# Mutating a minibinder against a Nisaea STAS/SEC14 protein

The starting design was a 91-residue minibinder that laid its β-strands against a mostly helical patch of the target, a STAS/SEC14 domain-containing protein from Nisaea. All structures and binding effects here were model predictions, and experiments might disagree.

Target sequence: MSIEVREHDAFVEFVGSGELSATEIMSVSAAFHSRTPKKLALWNLFDAQISYFKAEYFLQVAEKGAELARLRGEGARNAILVRNEDEGLLLHAYASTASAVSPVLHQVFLDRDDAVAWLRAGS

Starting binder: ELVQPIKDKEGNVLYIFLIPIEKGKLKLKILVIKDGKVKVKDEVEGSLDEIIKWLKENKIELGADSKVDVFIKKDPKENKFEVVTIDLDEN

This is the structural model for those sequences.
Amino acid sequence: MSIEVREHDAFVEFVGSGELSATEIMSVSAAFHSRTPKKLALWNLFDAQISYFKAEYFLQVAEKGAELARLRGEGARNAILVRNEDEGLLLHAYASTASAVSPVLHQVFLDRDDAVAWLRAGS
Amino acid sequence: ELVQPIKDKEGNVLYIFLIPIEKGKLKLKILVIKDGKVKVKDEVEGSLDEIIKWLKENKIELGADSKVDVFIKKDPKENKFEVVTIDLDEN
């Protein structure tokens, strides 16, 4: 599992590859936003294997994201980009959990341009 | 609220999704996590009543108790799921 951080003018992009790890998601996100908080984030999981990100970790990850929301400011958004609808179902379940405990808006996308447009609509 | 995942007899984790296809017709998708991999275990299409009947008939195979949490997409135009608990012992 690796997460590459790519900074863009309007948003930060977290590019995942290999098996997705809840621990790495939380640690990379926390490290980035603690130094250079960004309101808008794209989680590019197009090439990631998301099977290891199980529901038993959803609350922990969502609560960490809620803590980081203080640094990111009002209207923070996480766009989640996945390769196909079936792989995306698990991330939809995560987004539902996150909506219950976090002010950060979450949305799952199959198309990068749609994800970026949604992020920019929040700026 | 918090999702309670189902574990079958072998310890595999299952997630249940309901997705509207068209008026009065839903798709049930069941994902299984086995050996660290996500797979589609089953797909069933039908009315809500038919899908609930299927869940009751397959309760033991799914490792479900009297209640099961299901992720439901209420608006087909939005990429958003909500959690609903279905009572499998209700007549």

Binder Phe17, Ile19, Lys29, Leu31 and Phe81 gathered around target Leu89. Nearby, binder Tyr15 lay against target Ala55 and Leu90, and binder Phe71 met target Ala93. Polar links included a salt bridge from binder Lys29 to target Asp86 and a hydrogen bond from the backbone of binder Gly36 to target Ser51. Each binder mutant was compared with the current lead, initially this design.

## 1. Valine 40 to lysine and glutamate 82 to leucine

Binder Val40, on strand 4, grazed target Asp86, while binder Glu82, on strand 6, had no lasting target contact. The mutant ranked far worse and could not be placed reliably on the target. Although lysine can pair with aspartate, no benefit emerged, and the two mutations' effects could not be separated.

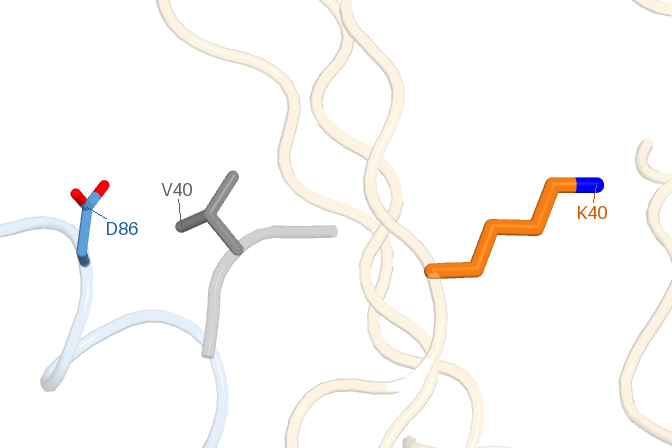
Valine 40 to lysine, overlaid on the earlier pose, with the old side chain gray, the new one orange and target Asp86 blue. Only one of the repeated predictions is pictured each time, with dashes for its possible hydrogen bonds; the description keeps to bonds found in a majority of the models.

## 2. Valine 83 to isoleucine

On binder strand 6, Val83 made no consistent contact with the target. Isoleucine ranked about the same. It also lacked a steady partner, so its extra carbon probably added little.

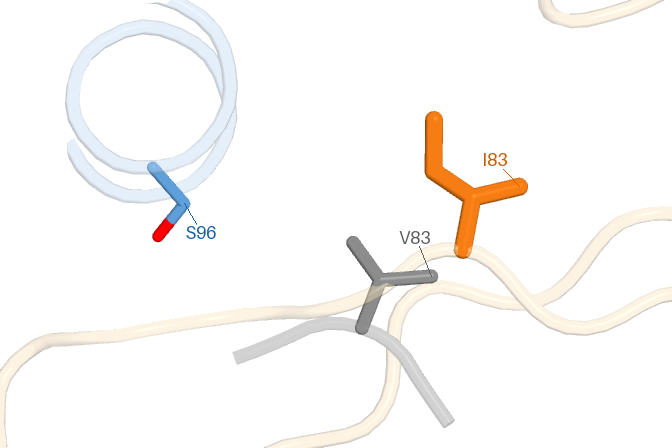
Valine 83 to isoleucine, with target Ser96.

## 3. Leucine 2 to isoleucine

Leu2, in a binder loop, rested against target Leu59. Predicted binding was essentially unchanged by the swap. Isoleucine only brushed target Glu56, suggesting that the original contact was dispensable.

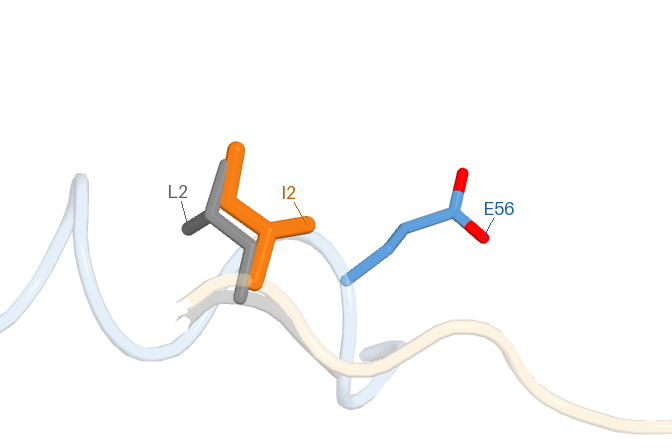
Leucine 2 to isoleucine near target Glu56, with the old binder overlaid on the new pose.

## 4. Valine 40 to arginine

Binder Val40, just touching target Asp86, was now changed alone. This mutant was predicted to bind far worse and had no dependable pose. Valine's compact, branched shape suits strands, and may have mattered more than a possible salt bridge.

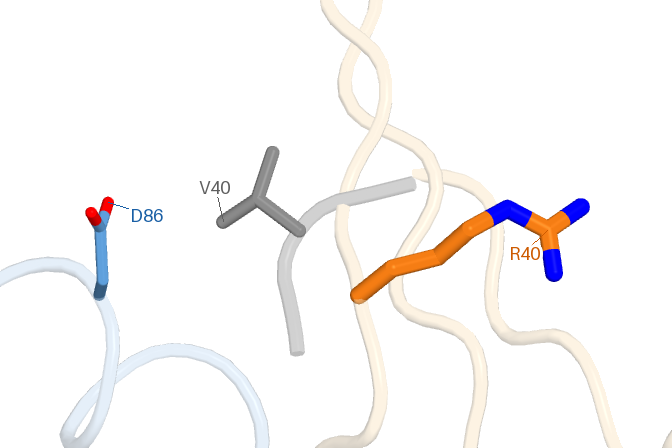
Valine 40 to arginine, overlaid on the earlier pose beside target Asp86.

## 5. Tyrosine 15 to leucine and phenylalanine 17 to valine

Both rings projected from binder strand 2. Tyr15 touched target Ala55 and Leu90 and hydrogen-bonded to the Ala55 backbone, while Phe17 met target Leu89. The double mutant ranked far worse, and its placement was uncertain. The smaller side chains probably covered this nonpolar patch poorly, though the pair could not show each one's share.

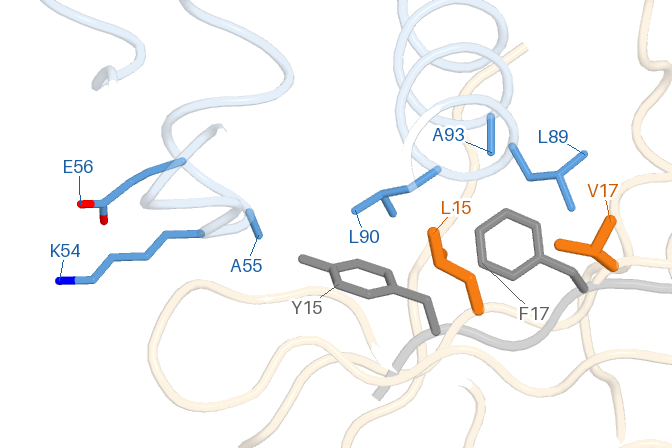
Tyrosine 15 to leucine and phenylalanine 17 to valine, with target Ala55, Leu89, Leu90 and Ala93.

## 6. Phenylalanine 71 to leucine and asparagine 79 to leucine

Binder Phe71, on strand 5, contacted target Ala93, and binder Asn79, in a loop, hydrogen-bonded to the backbone of target Val108. Together, the mutations ranked worse.

Binder Leu71 still met target Ala93, while binder Leu79 lay against target Gln107 and Phe109. Despite added nonpolar contacts elsewhere, the hydrogen bonds from binder positions 15, 36 and 79 disappeared. Those losses may have outweighed the new packing.

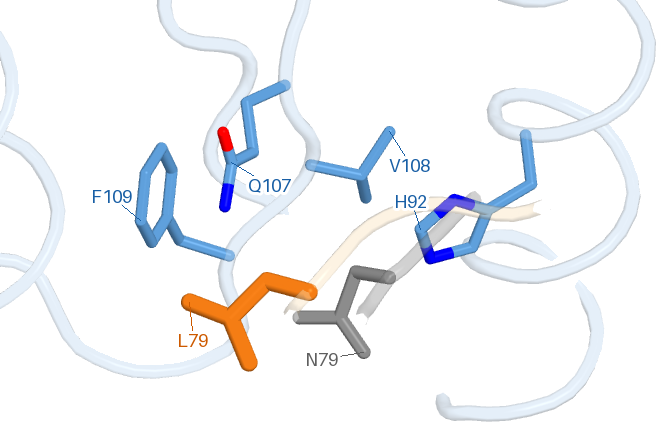
Asparagine 79 to leucine, with target His92, Gln107, Val108 and Phe109.

## 7. Tyrosine 15 to valine

Binder Tyr15 spanned target Ala55 and Leu90. With valine there, the design was predicted to bind worse, and no clear pose emerged. Valine is much shorter and has no hydroxyl, so it probably could replace neither the ring's packing nor its hydrogen bond.

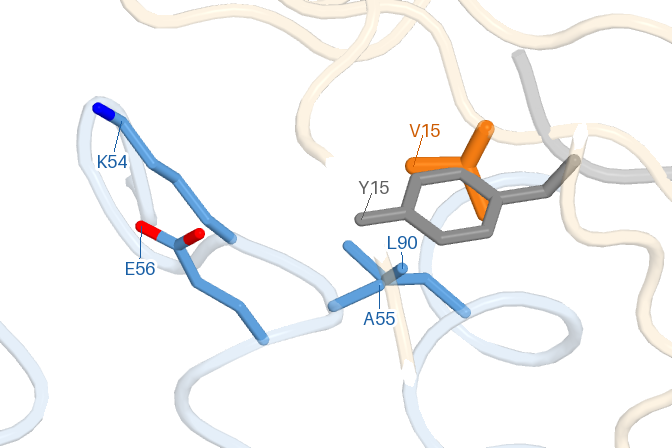
Tyrosine 15 to valine, with target Lys54, Ala55, Glu56 and Leu90.

## 8. Phenylalanine 17 to valine

The ring of binder Phe17 leaned on target Leu89. This single mutant ranked worse and lacked a reliable placement. Valine kept the position hydrophobic but probably offered the leucine too little surface.

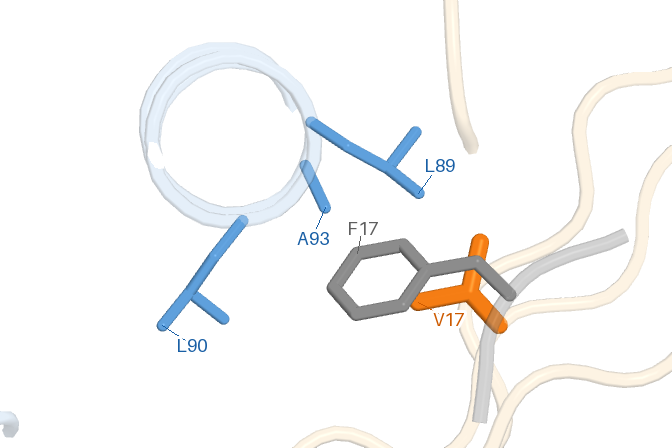
Phenylalanine 17 to valine, with target Leu89, Leu90 and Ala93.

## 9. Phenylalanine 71 to leucine

Binder Phe71, opposite target Ala93, was now mutated on its own. The mutant was predicted to bind better and became the current lead.

Leucine kept that contact, and binder Tyr15 also reached target Ala93 while losing its hydrogen bond to target Ala55. The smaller residue may have let the surfaces settle differently. By comparison, asparagine 79 to leucine looked like the liability in mutant 6.

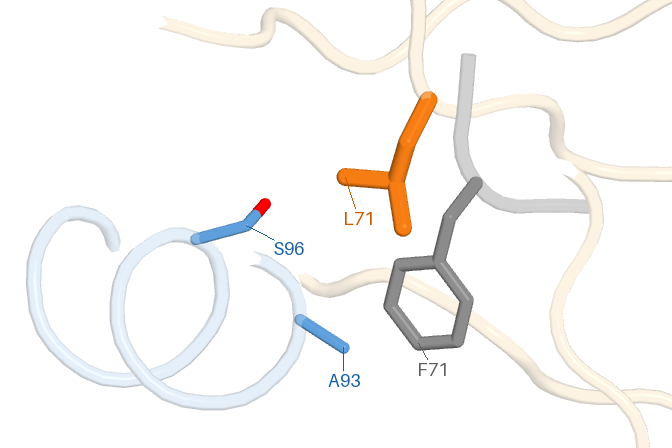
Phenylalanine 71 to leucine, with target Ala93 and Ser96.

## 10. Phenylalanine 17 to isoleucine

In the new lead, binder Phe17 still met target Leu89. Isoleucine ranked far worse, leaving the pose unresolved. Taken with valine, this suggested that the position needed a broad ring, or tolerated branching near the backbone poorly.

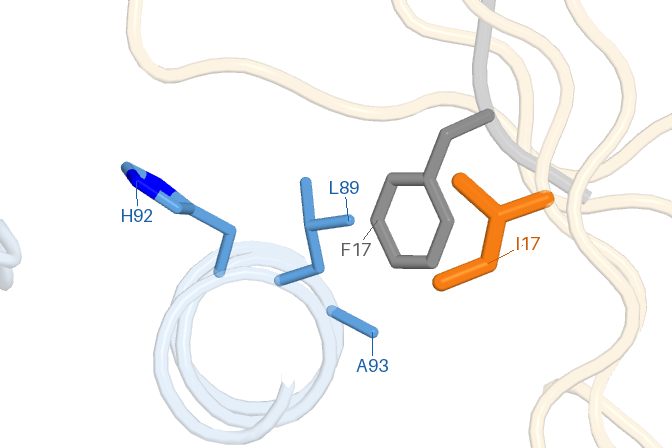
Phenylalanine 17 to isoleucine, with target Leu89, His92 and Ala93.

## 11. Isoleucine 33 to leucine

Ile33, on binder strand 3, touched target Leu90. The mutant ranked better, so Leu33 joined Leu71 in the current lead.

Leucine reached both target Phe53 and Leu90, and binder Val38 also met that target leucine. Binder Tyr15 lost its packing with target Ala55, and binder Gly36 its hydrogen bond to target Ser51. Moving the branch outward along the side chain probably improved the fit to this hydrophobic surface.

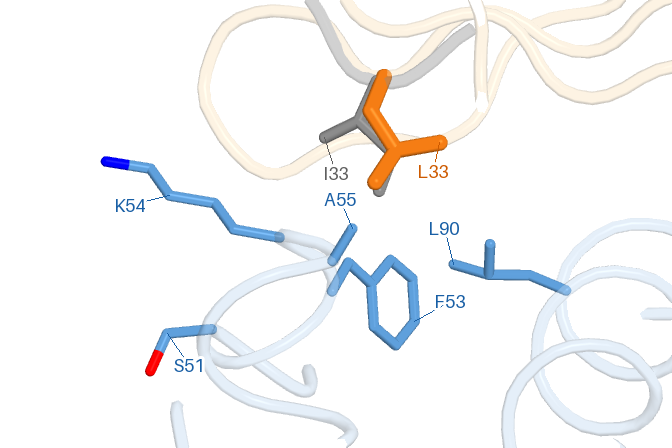
Isoleucine 33 to leucine, with target Ser51, Phe53, Lys54 and Leu90.

## 12. Aspartate 42 to alanine

Asp42, on binder strand 4, had no regular partner on the target. The alanine mutant was predicted to bind worse. Alanine found no partner either, but elsewhere binder Glu1 and Asn79 lost hydrogen bonds while binder Tyr15 regained one. These scattered changes gave no clear explanation.

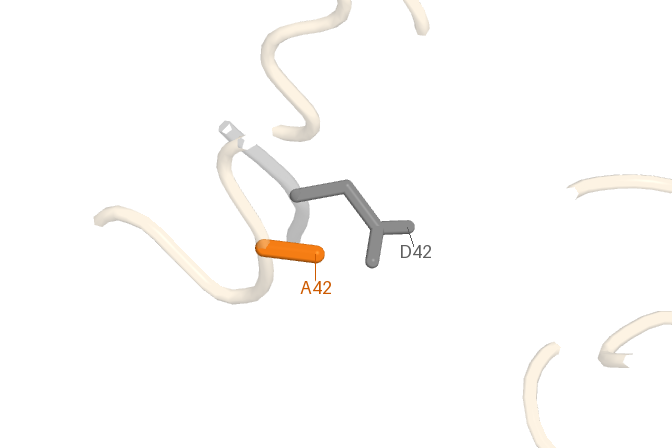
Aspartate 42 to alanine, with no target residue close enough to draw.

## 13. Glutamate 1 to lysine and phenylalanine 81 to arginine

Both residues lay in binder loops: Glu1 shared a backbone hydrogen bond with target Ser96, and Phe81 covered target Leu89 and His92. The combination ranked far worse.

Binder Lys1 still bonded to target Ser96. Binder Arg81 touched target His92 and Ala95 and hydrogen-bonded to target Gln107 and the His106 backbone, but no longer met target Leu89. Losing that nonpolar cover may have been costly, although neither mutation was tested alone.

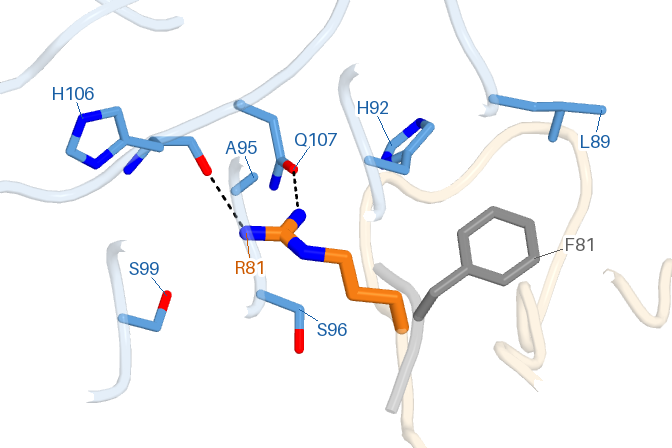
Phenylalanine 81 to arginine, with target Leu89, His92, Ala95, His106 and Gln107.

## 14. Proline 20 to alanine

Binder Pro20, on strand 2, did not steadily engage the target. With alanine, the design was predicted to bind far worse and could not be positioned with confidence. Contacts did not explain this; proline's restricted backbone may have helped shape the strand carrying binder Tyr15, Phe17 and Ile19.

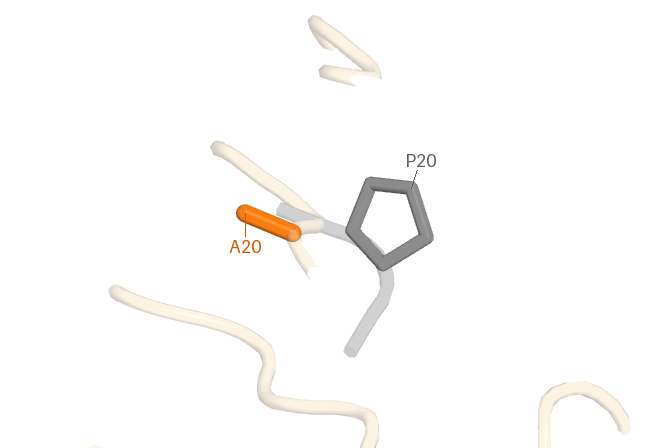
Proline 20 to alanine, with no target residue within drawing range.

## 15. Glutamate 1 to glutamine and leucine 71 to phenylalanine

Binder Glu1 was bonded backbone to backbone with target Ser96, and binder Leu71 touched target Ala93. This mutant ranked better and became the current lead, retaining binder Leu33.

The pose shifted. Binder Gln1 had no stable contact, while the restored Phe71 met target Ala93. Binder Val13 gained target Lys54, binder Tyr15 recovered its packing and hydrogen bond with target Ala55, and binder Leu33 left target Leu90. Neither mutation could take sole credit, but the preferred residue at position 71 may have depended on the surrounding sequence and pose.

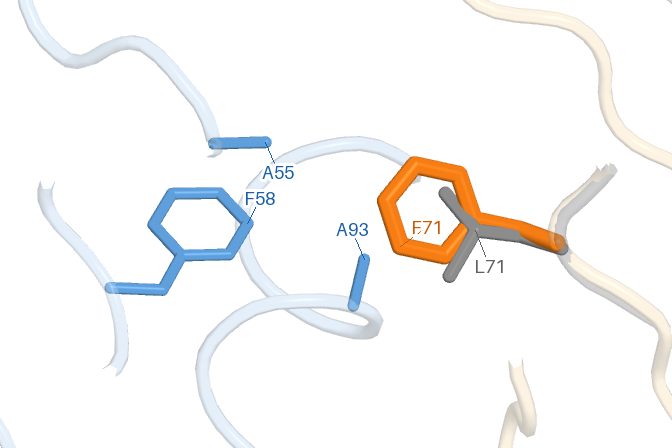
Leucine 71 to phenylalanine near target Ala55, Phe58 and Ala93, with the old binder overlaid on the new pose.

## 16. Leucine 33 to aspartate

Binder Leu33 now lay against target Ser51 and Lys54. Aspartate ranked far worse. It only skimmed the serine and formed no salt bridge with the lysine. Binder Gly36 lost its hydrogen bonds to target Ile50 and Ser51, and binder Val38 parted from target Ile50. Leucine's nonpolar bulk had probably supported this part of the interface.

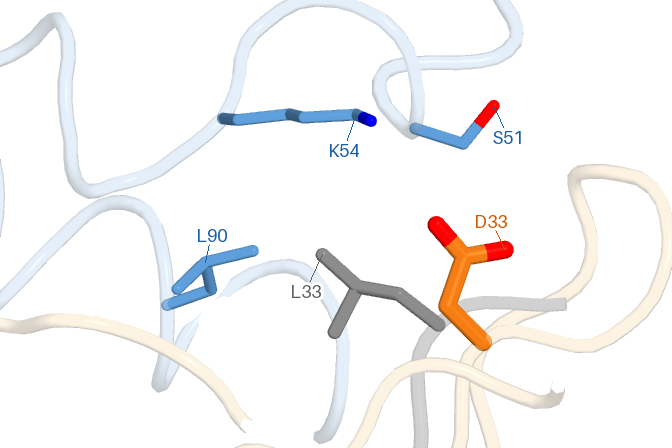
Leucine 33 to aspartate, with target Ser51, Lys54 and Leu90.

## 17. Leucine 31 to tyrosine

Leu31, on binder strand 3, nestled against target Leu89 and Leu90. The tyrosine mutant was predicted to bind far worse, with no trustworthy pose. Its larger, hydroxyl-tipped ring probably crowded a snug hydrophobic site.

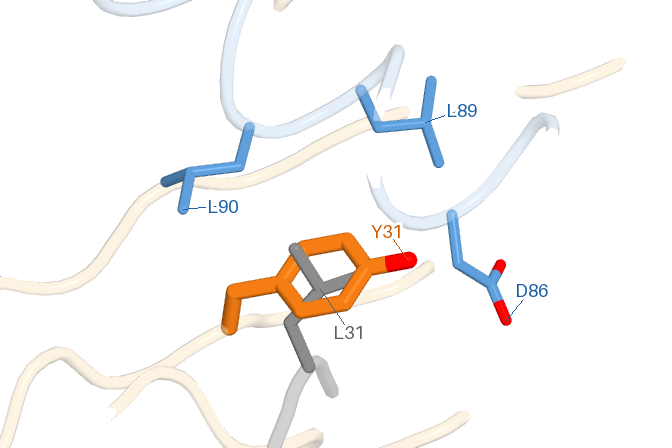
Leucine 31 to tyrosine, with target Asp86, Leu89 and Leu90.

## The final design and what the target favored

Mutant 15 was the best design overall, ranking far better than the start with a confidently predicted interface. Its net mutations were glutamate 1 to glutamine and isoleucine 33 to leucine.

Final binder: QLVQPIKDKEGNVLYIFLIPIEKGKLKLKILVLKDGKVKVKDEVEGSLDEIIKWLKENKIELGADSKVDVFIKKDPKENKFEVVTIDLDEN

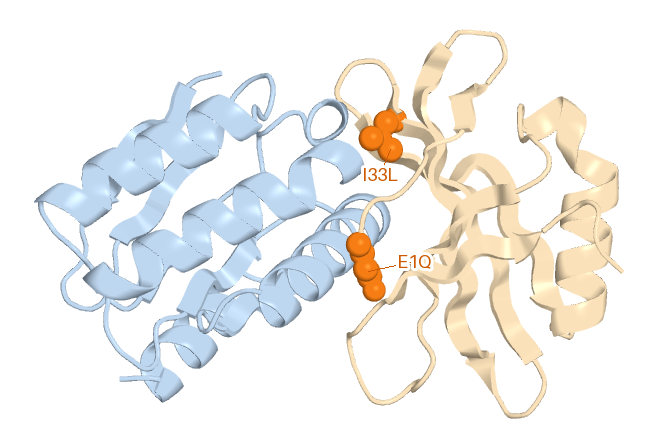
The final complex, with the target pale blue, the binder pale orange and side chains that differ from the start as orange spheres.

The predictions favored a fitted hydrophobic face over target Leu89, Leu90 and Ala93. On the binder, that meant aromatic rings at 15 and 17, leucine rather than tyrosine at 31, and phenylalanine or leucine at 71, depending on context. Binder Ile19 and Phe81 completed the face, though neither was tested alone. Beside it, binder Leu33 and Val38 supplied nonpolar packing where the Gly36 backbone bonded to target Ile50 and Ser51.

The predictions argued against shrinking the binder's rings at 15 and 17, or placing charges at 33 and 40 merely because an opposite charge lay nearby. They also favored keeping binder Asn79, along with Pro20 and Asp42, even though those last two made no steady contact with the target.